The starting design was a 69-residue helical minibinder that found no well-defined position on its target, bacterial translation initiation factor IF-1. All complexes described here were modelled, and the effects on binding were predicted from them rather than measured.

Target sequence: MQKRDEIEIEGKVIDVLPNTLFRVEIEKSLDVPELVGRVILCHISGKMRMHYIRLLEGDRVRAEMSPKYDLDKGRITFRLK

Starting binder sequence: QSFEELAQELYDRLQRRFEAGVGAAARRAGSSPEGEAEVDREMDRLERESDDEFERRLREIERRLAAQQ

Folding the sequences together gives this model.
Amino acid sequence: MQKRDEIEIEGKVIDVLPNTLFRVEIEKSLDVPELVGRVILCHISGKMRMHYIRLLEGDRVRAEMSPKYDLDKGRITFRLK
Amino acid sequence: QSFEELAQELYDRLQRRFEAGVGAAARRAGSSPEGEAEVDREMDRLERESDDEFERRLREIERRLAAQQ
């Protein structure tokens, strides 16, 4: 039985929703290139929230997506610049 | 209630649980380098568990709301 790996993407925050949800347009996805251009719903990681990281429209981010589910949601793990 | 409101309520609840678990791990650990490493590992574990549950419950919310149409 194989352990499922997270899919890593980079993207841009295009919409900030209330209370730590974000829409992210995928700009880079090496493992699954077909994802580029999709807009997914993301939440920030618990660690980022504990460190009070704020994201604004236009920020670039790295996120992980789980292949166990539909590929329409992600978890933001790092704010790029 | 909208999807976004339900998702936010779920996230807030799970985040509070995650933060409480990290706090408990920190209180158990000493201030040594070994204690700090243990808290980091426990934080990673708790975060994965919280994120997995969040995604699972979000899909349940989506299904529930779709069934109301």

Residues belong to the binder unless identified as the target's. The first design, with proline in place of Glu62, was predicted to diminish binding. Proline may have disturbed the second helix, but neither version docked reliably, so contacts offered no explanation. The starting design remained the current lead.

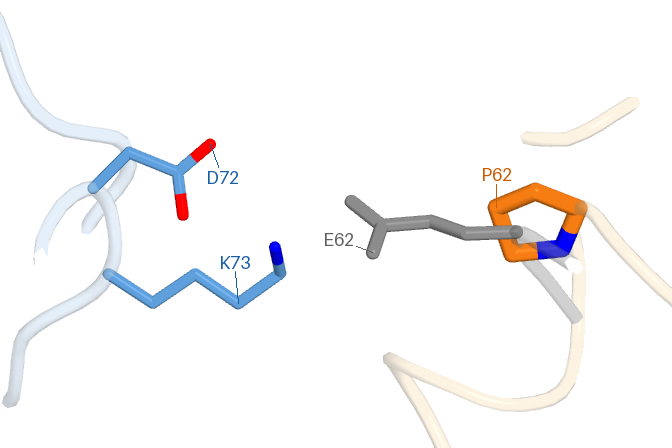
Proline in place of Glu62 near target Asp72 and Lys73, with the old side chain gray, the new one orange and target residues blue. Throughout, dashed lines are the polar contacts of just the one model drawn; the description keeps to bonds found in a majority of the models.

Leucine in place of Glu55, also in the second helix, was predicted to boost binding greatly. The binder now took a definite position, with Leu55 against target His43 and Tyr69. A nonpolar side chain probably suited these rings better than a carboxylate, which is costly to remove from water. This design became the current lead.

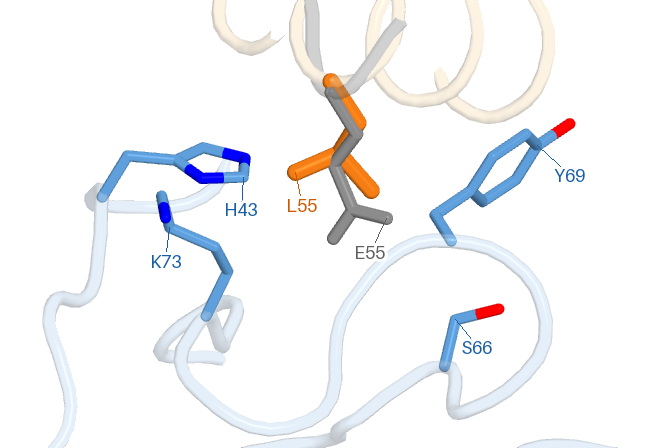
Leucine in place of Glu55, with target His43, Ser66, Tyr69 and Lys73.

Methionine in place of Arg48, glutamate in place of Arg59 and glycine in place of Glu62 together left predicted binding about the same. Position 48 made no lasting contact either way. Glu59 rested against target Tyr69, while salt bridges from Glu62 to target Lys73 and from Glu47 to target Arg75 disappeared. Gains and losses may have cancelled, and the substitutions were not kept.

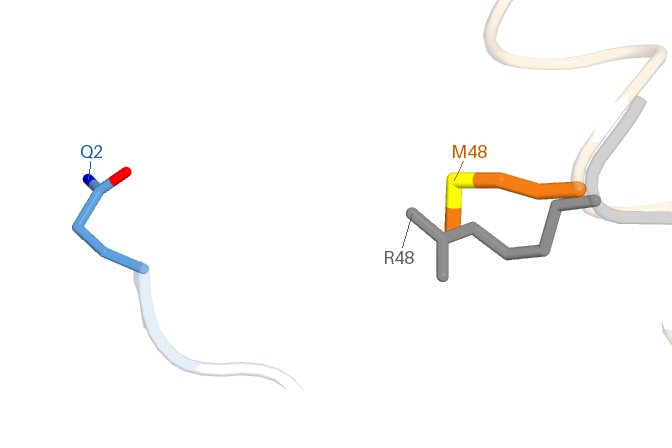
Methionine in place of Arg48, with target Gln2.

Glutamate in place of Gln15, in the first helix, was predicted to diminish binding sharply. Gln15 had lain against target Gly46 and Arg49 and hydrogen-bonded to that glycine's backbone, whereas the variant had no reliable placement. Glutamate has a similar shape but lacks the amide's hydrogen-bond donor, a likely cause.

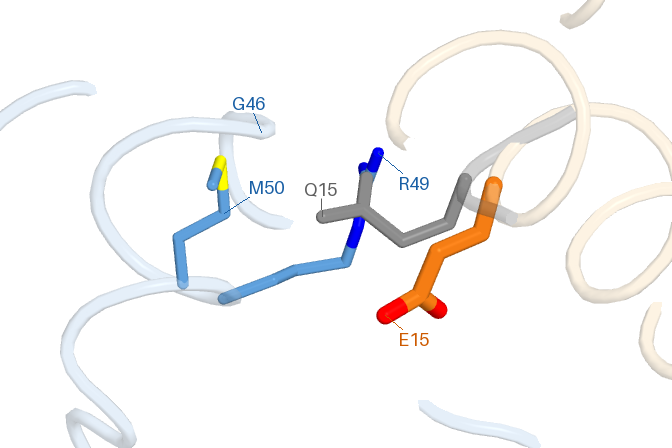
Glutamate in place of Gln15, with target Gly46, Arg49 and Met50.

With lysine in place of Glu62, predicted binding diminished greatly. Glu62 had formed a salt bridge with target Lys73 while lying near the like charge of target Asp70, and the variant no longer docked clearly. Since glycine had been tolerated here in combination, repulsion between the lysines seemed a better explanation than the missing bridge alone.

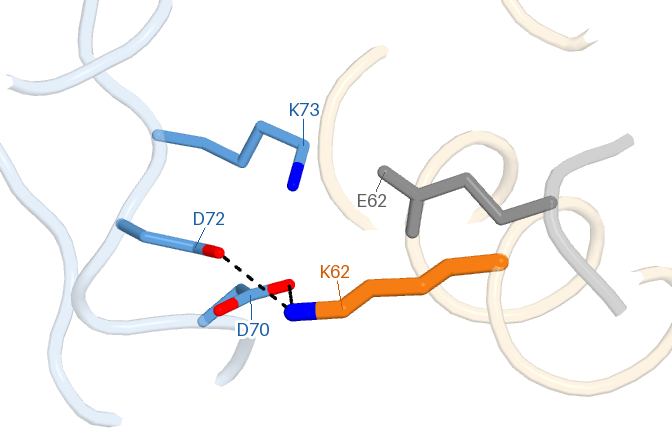
Lysine in place of Glu62, with target Asp70, Asp72 and Lys73.

Glutamine in place of Glu47, in the second helix, was predicted to diminish binding severely. Glu47 had hydrogen-bonded to the backbone of target Gly46 and Lys47 and paired with target Arg75. The neutral amide left the binder's position uncertain, suggesting that this site favored a carboxylate, a strong partner for backbone NH groups.

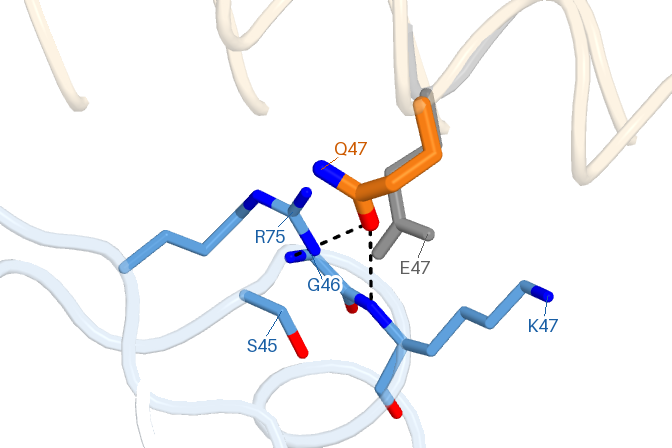
Glutamine in place of Glu47, with target Ser45, Gly46, Lys47 and Arg75.

A design combining serine in place of Asp51, methionine in place of Arg59 and lysine in place of Glu62 was predicted to diminish binding greatly. Asp51 had engaged target His43 and Arg75, but the variant gave no dependable complex for comparison. Lys62 had been damaging alone, so the result said little about its companions.

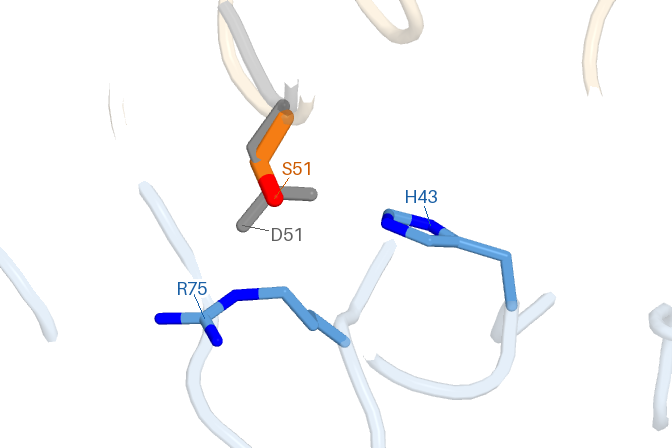
Serine in place of Asp51, overlaid on the earlier design's pose, with target His43 and Arg75.

Histidine in place of Glu62 was predicted to diminish binding steeply. The acid that had paired with target Lys73 was gone, and no clear docking emerged. Histidine is mostly neutral, so charge repulsion was probably not the whole story here; its ring may have fitted poorly where glycine added no bulk.

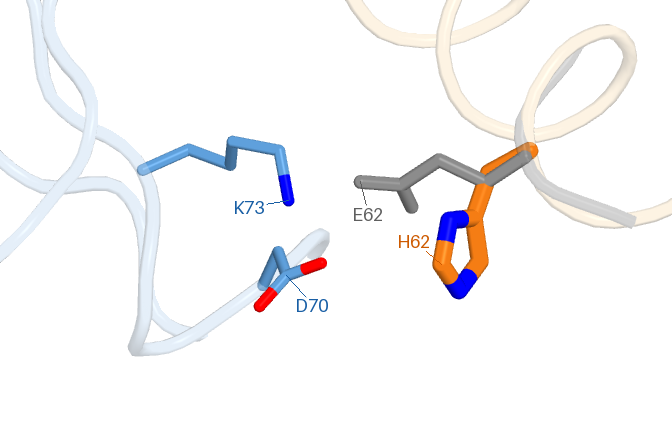
Histidine in place of Glu62, overlaid on the earlier design's pose, with target Asp70 and Lys73.

Glutamate in place of Asp40, in the second helix, was predicted to boost binding. Asp40 had made no consistent contact, whereas Glu40 formed a salt bridge with target Lys47. The extra methylene apparently brought the same charge within reach. Glu40 joined Leu55 in the current lead.

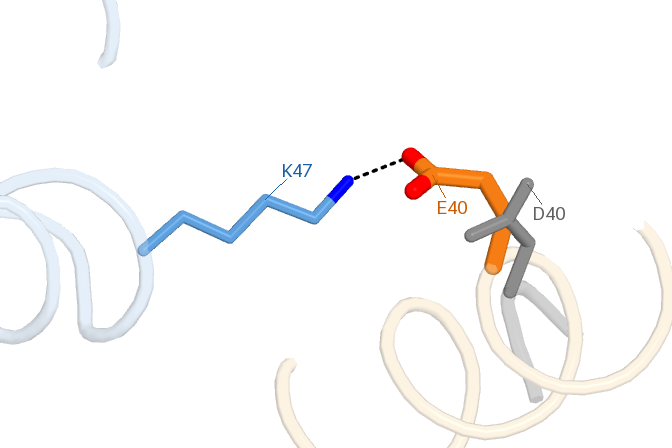
Glutamate in place of Asp40, with target Lys47.

Predicted binding diminished with tryptophan in place of Asp52. The aspartate had only grazed target Tyr69, while the indole spread across target Glu64, Met65, Ser66, Tyr69, Gly74 and Arg75. However, the binder shifted, gaining contacts with target Arg49 but losing hydrogen bonds from Gln8 to target Thr20 and from Tyr11 to target Ile44. Better local packing seemed to come at the expense of the fit elsewhere.

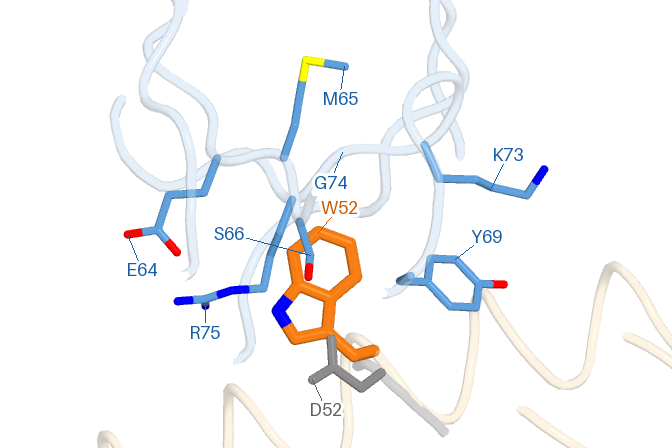
Tryptophan in place of Asp52, with the old binder overlaid on the new pose and target residues including Glu64, Tyr69 and Arg75.

Tyrosine in place of Arg59 made little difference to predicted binding. Both side chains lay against target Tyr69, although only arginine hydrogen-bonded to its backbone. That bond appeared dispensable, and the current lead kept Arg59.

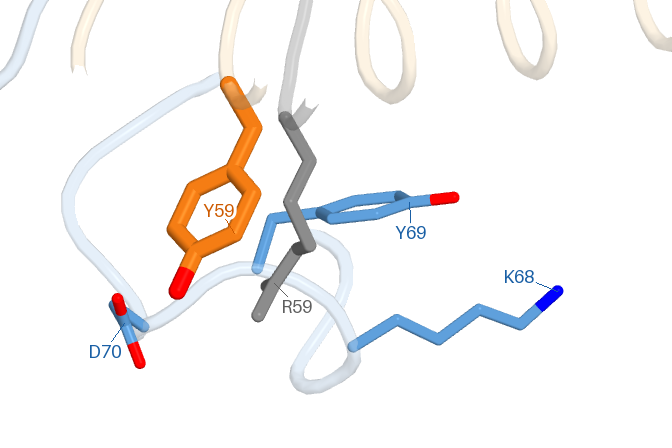
Tyrosine in place of Arg59, with target Lys68, Tyr69 and Asp70.

Serine in place of Asp12, arginine in place of Glu38 and arginine in place of Glu40 were together predicted to diminish binding greatly. Positions 12 and 38 had no stable contacts before or after. The salt bridge from position 40 to target Lys47 vanished, as did Gln8's bond to the backbone of target Thr20. Reversing the charge near that lysine was a plausible cause, though it was not tested alone.

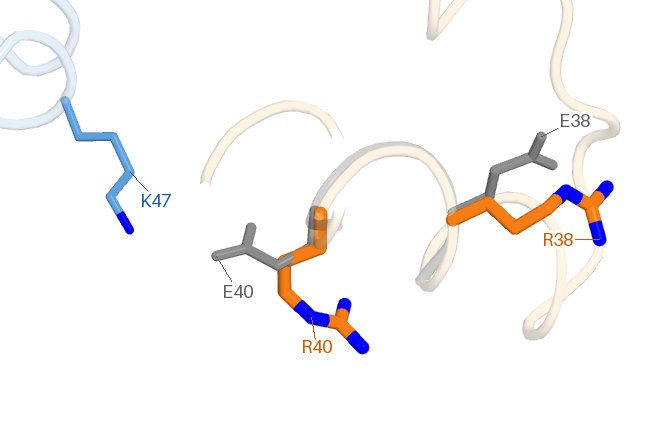
Arginines in place of Glu40 and Glu38, with target Lys47.

Next came lysine in place of Tyr11, aspartate in place of Gln15 and isoleucine in place of Arg59, a set predicted to diminish binding sharply. Tyr11 had nestled against target Thr20, His43 and Ile44, and all three original residues had hydrogen-bonded to the target's backbone. The variant had no settled position. Earlier results at positions 15 and 59 pointed toward the first-helix substitutions, without separating them.

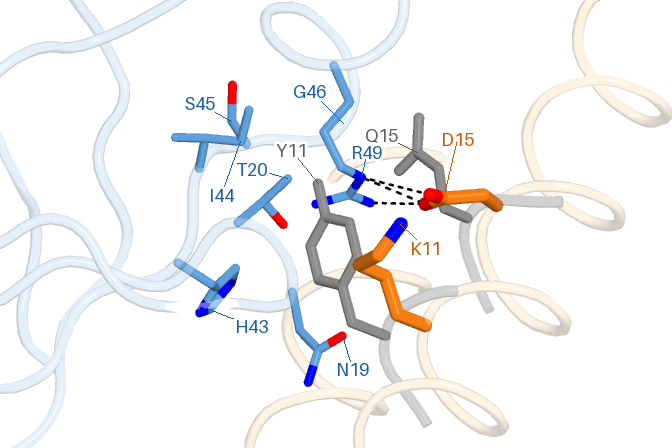
Lysine in place of Tyr11 and aspartate in place of Gln15, with target residues including Thr20, His43, Ile44, Gly46 and Arg49.

On its own, serine in place of Asp51 was predicted to boost binding. Aspartate had hydrogen-bonded to target His43 and formed a salt bridge with target Arg75; serine hydrogen-bonded to both. A small hydroxyl may have satisfied these partners without the cost of burying a charge near Glu47. Ser51 entered the current lead, showing how a poor combination could conceal a useful substitution.

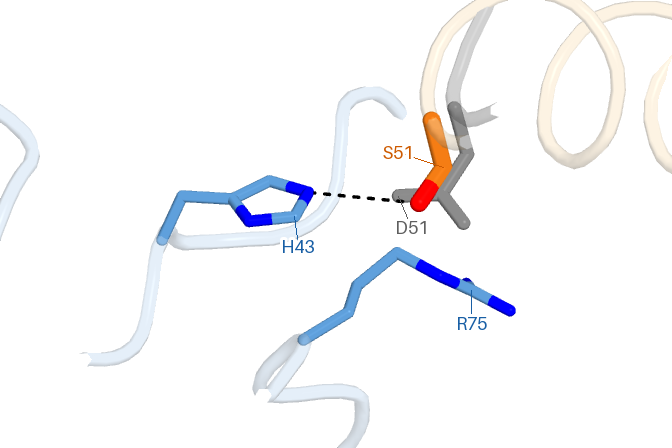
Serine in place of Asp51, with target His43 and Arg75.

Threonine in place of Glu47 was predicted to diminish binding greatly. Glutamate had held target Arg75 and the backbone of target Gly46 and Lys47, while the variant could not be placed with confidence. Like glutamine, threonine lacked the negative charge this site seemed to prefer.

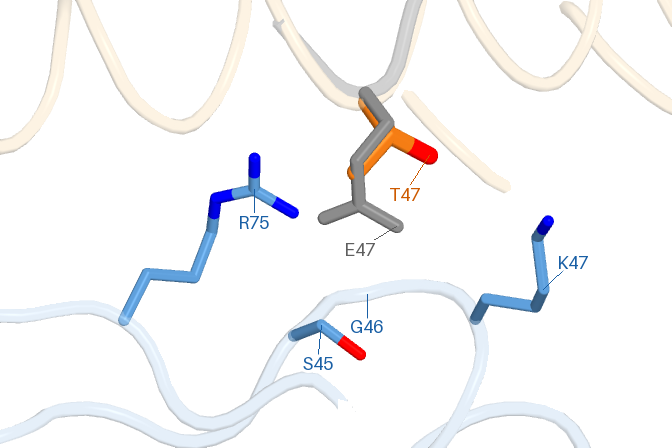
Threonine in place of Glu47, overlaid on the earlier design's pose, with target Ser45, Gly46, Lys47 and Arg75.

With arginine in place of Ala7, leucine in place of Phe54 and lysine in place of Leu55, predicted binding diminished severely. Ala7 had brushed target Leu21, Phe54 had leaned on target His43, and Leu55 had met target His43, Tyr69 and Lys73. Docking became uncertain, perhaps because this largely nonpolar patch gained charges and lost an aromatic ring, but no single substitution could be blamed.

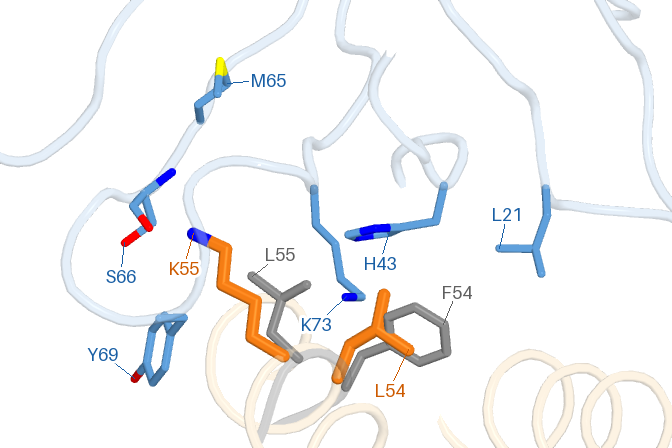
Lysine in place of Leu55 and leucine in place of Phe54, overlaid on the earlier design's pose, with target residues including Leu21, His43 and Tyr69.

Asparagine in place of Gln15, tyrosine in place of Met43 and aspartate in place of Arg59 were jointly predicted to diminish binding greatly. In the current lead, Gln15 reached target Gly46, Met43 lay against target Lys47 and Met50, and Arg59 paired with target Asp70. A shorter amide, a bulkier ring or an acid facing an acid could each have contributed to the variant's ill-defined docking.

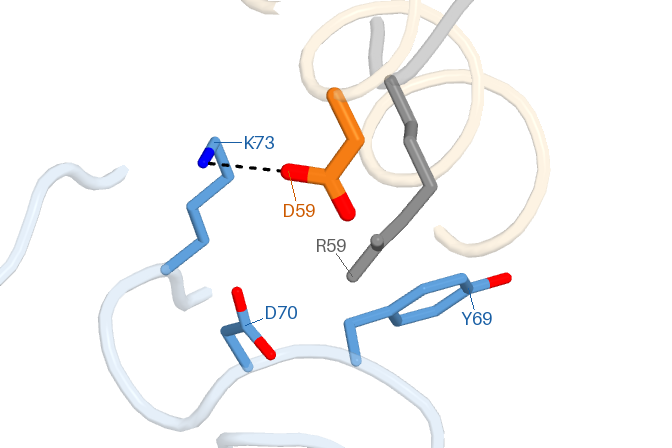
Aspartate in place of Arg59, with target Tyr69, Asp70 and Lys73.

Tyrosine in place of Glu4, aspartate in place of Glu47 and valine in place of Arg56 were jointly predicted to boost binding. Glu4 had touched target Pro18, whereas Tyr4 covered target Leu17 and Leu21. Asp47 preserved glutamate's contacts, and Val56 settled against target Tyr69, which arginine had only skimmed. Added nonpolar packing probably helped, although individual contributions were unresolved. All three were carried forward.

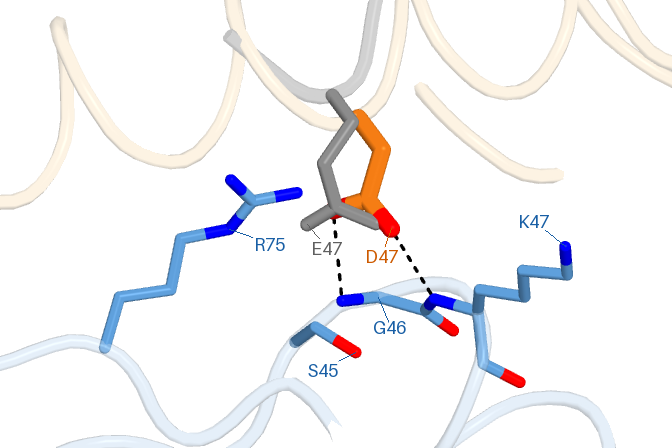
Aspartate in place of Glu47, with target Ser45, Gly46, Lys47 and Arg75.

Tryptophan in place of Arg48 was predicted to diminish binding. By now Arg48 formed salt bridges with target Glu6 and Glu64, despite lying near target Arg4 and Arg75. Tryptophan lay against the same residues, but its packing apparently did not repay the lost charge pairing.

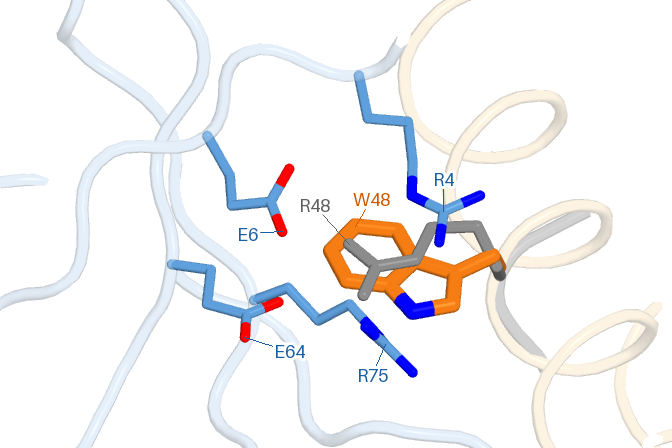
Tryptophan in place of Arg48, with target Arg4, Glu6, Glu64 and Arg75.

The best design overall therefore kept Arg48 and carried Tyr4, Glu40, Asp47, Ser51, Leu55 and Val56. It had a confidently modelled interface and was predicted to bind far better than the starting design.

Final binder sequence: QSFYELAQELYDRLQRRFEAGVGAAARRAGSSPEGEAEVEREMDRLDRESSDEFLVRLREIERRLAAQQ

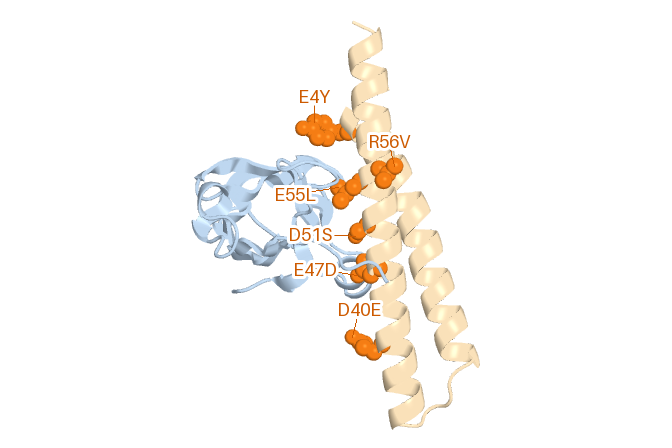
The final complex, with the target pale blue, the binder pale orange and side chains that differ from the start as orange spheres.

Overall, the predictions favored a polar center flanked by nonpolar packing. At the center, they called for a carboxylate at position 47 and glutamine at 15 to meet the backbone around target Gly46, an acid at 40 long enough to reach target Lys47, and a small hydroxyl at 51 between target His43 and Arg75. Alongside these, leucine at 55 against target His43 and Tyr69 gave the largest predicted gain. Aromatic residues at 4, 11 and 54, methionine at 43 and valine at 56 added to the packing, although they were varied only in combinations. Arginine at 48 and glutamate at 62 suited nearby target charges, while position 59 was more forgiving. The predictions disfavored neutral residues at 47, charge at 15 or 55, lysine, histidine or proline at 62, probably a positive charge at 40, and tryptophan at 48 or 52, where extra bulk displaced polar contacts.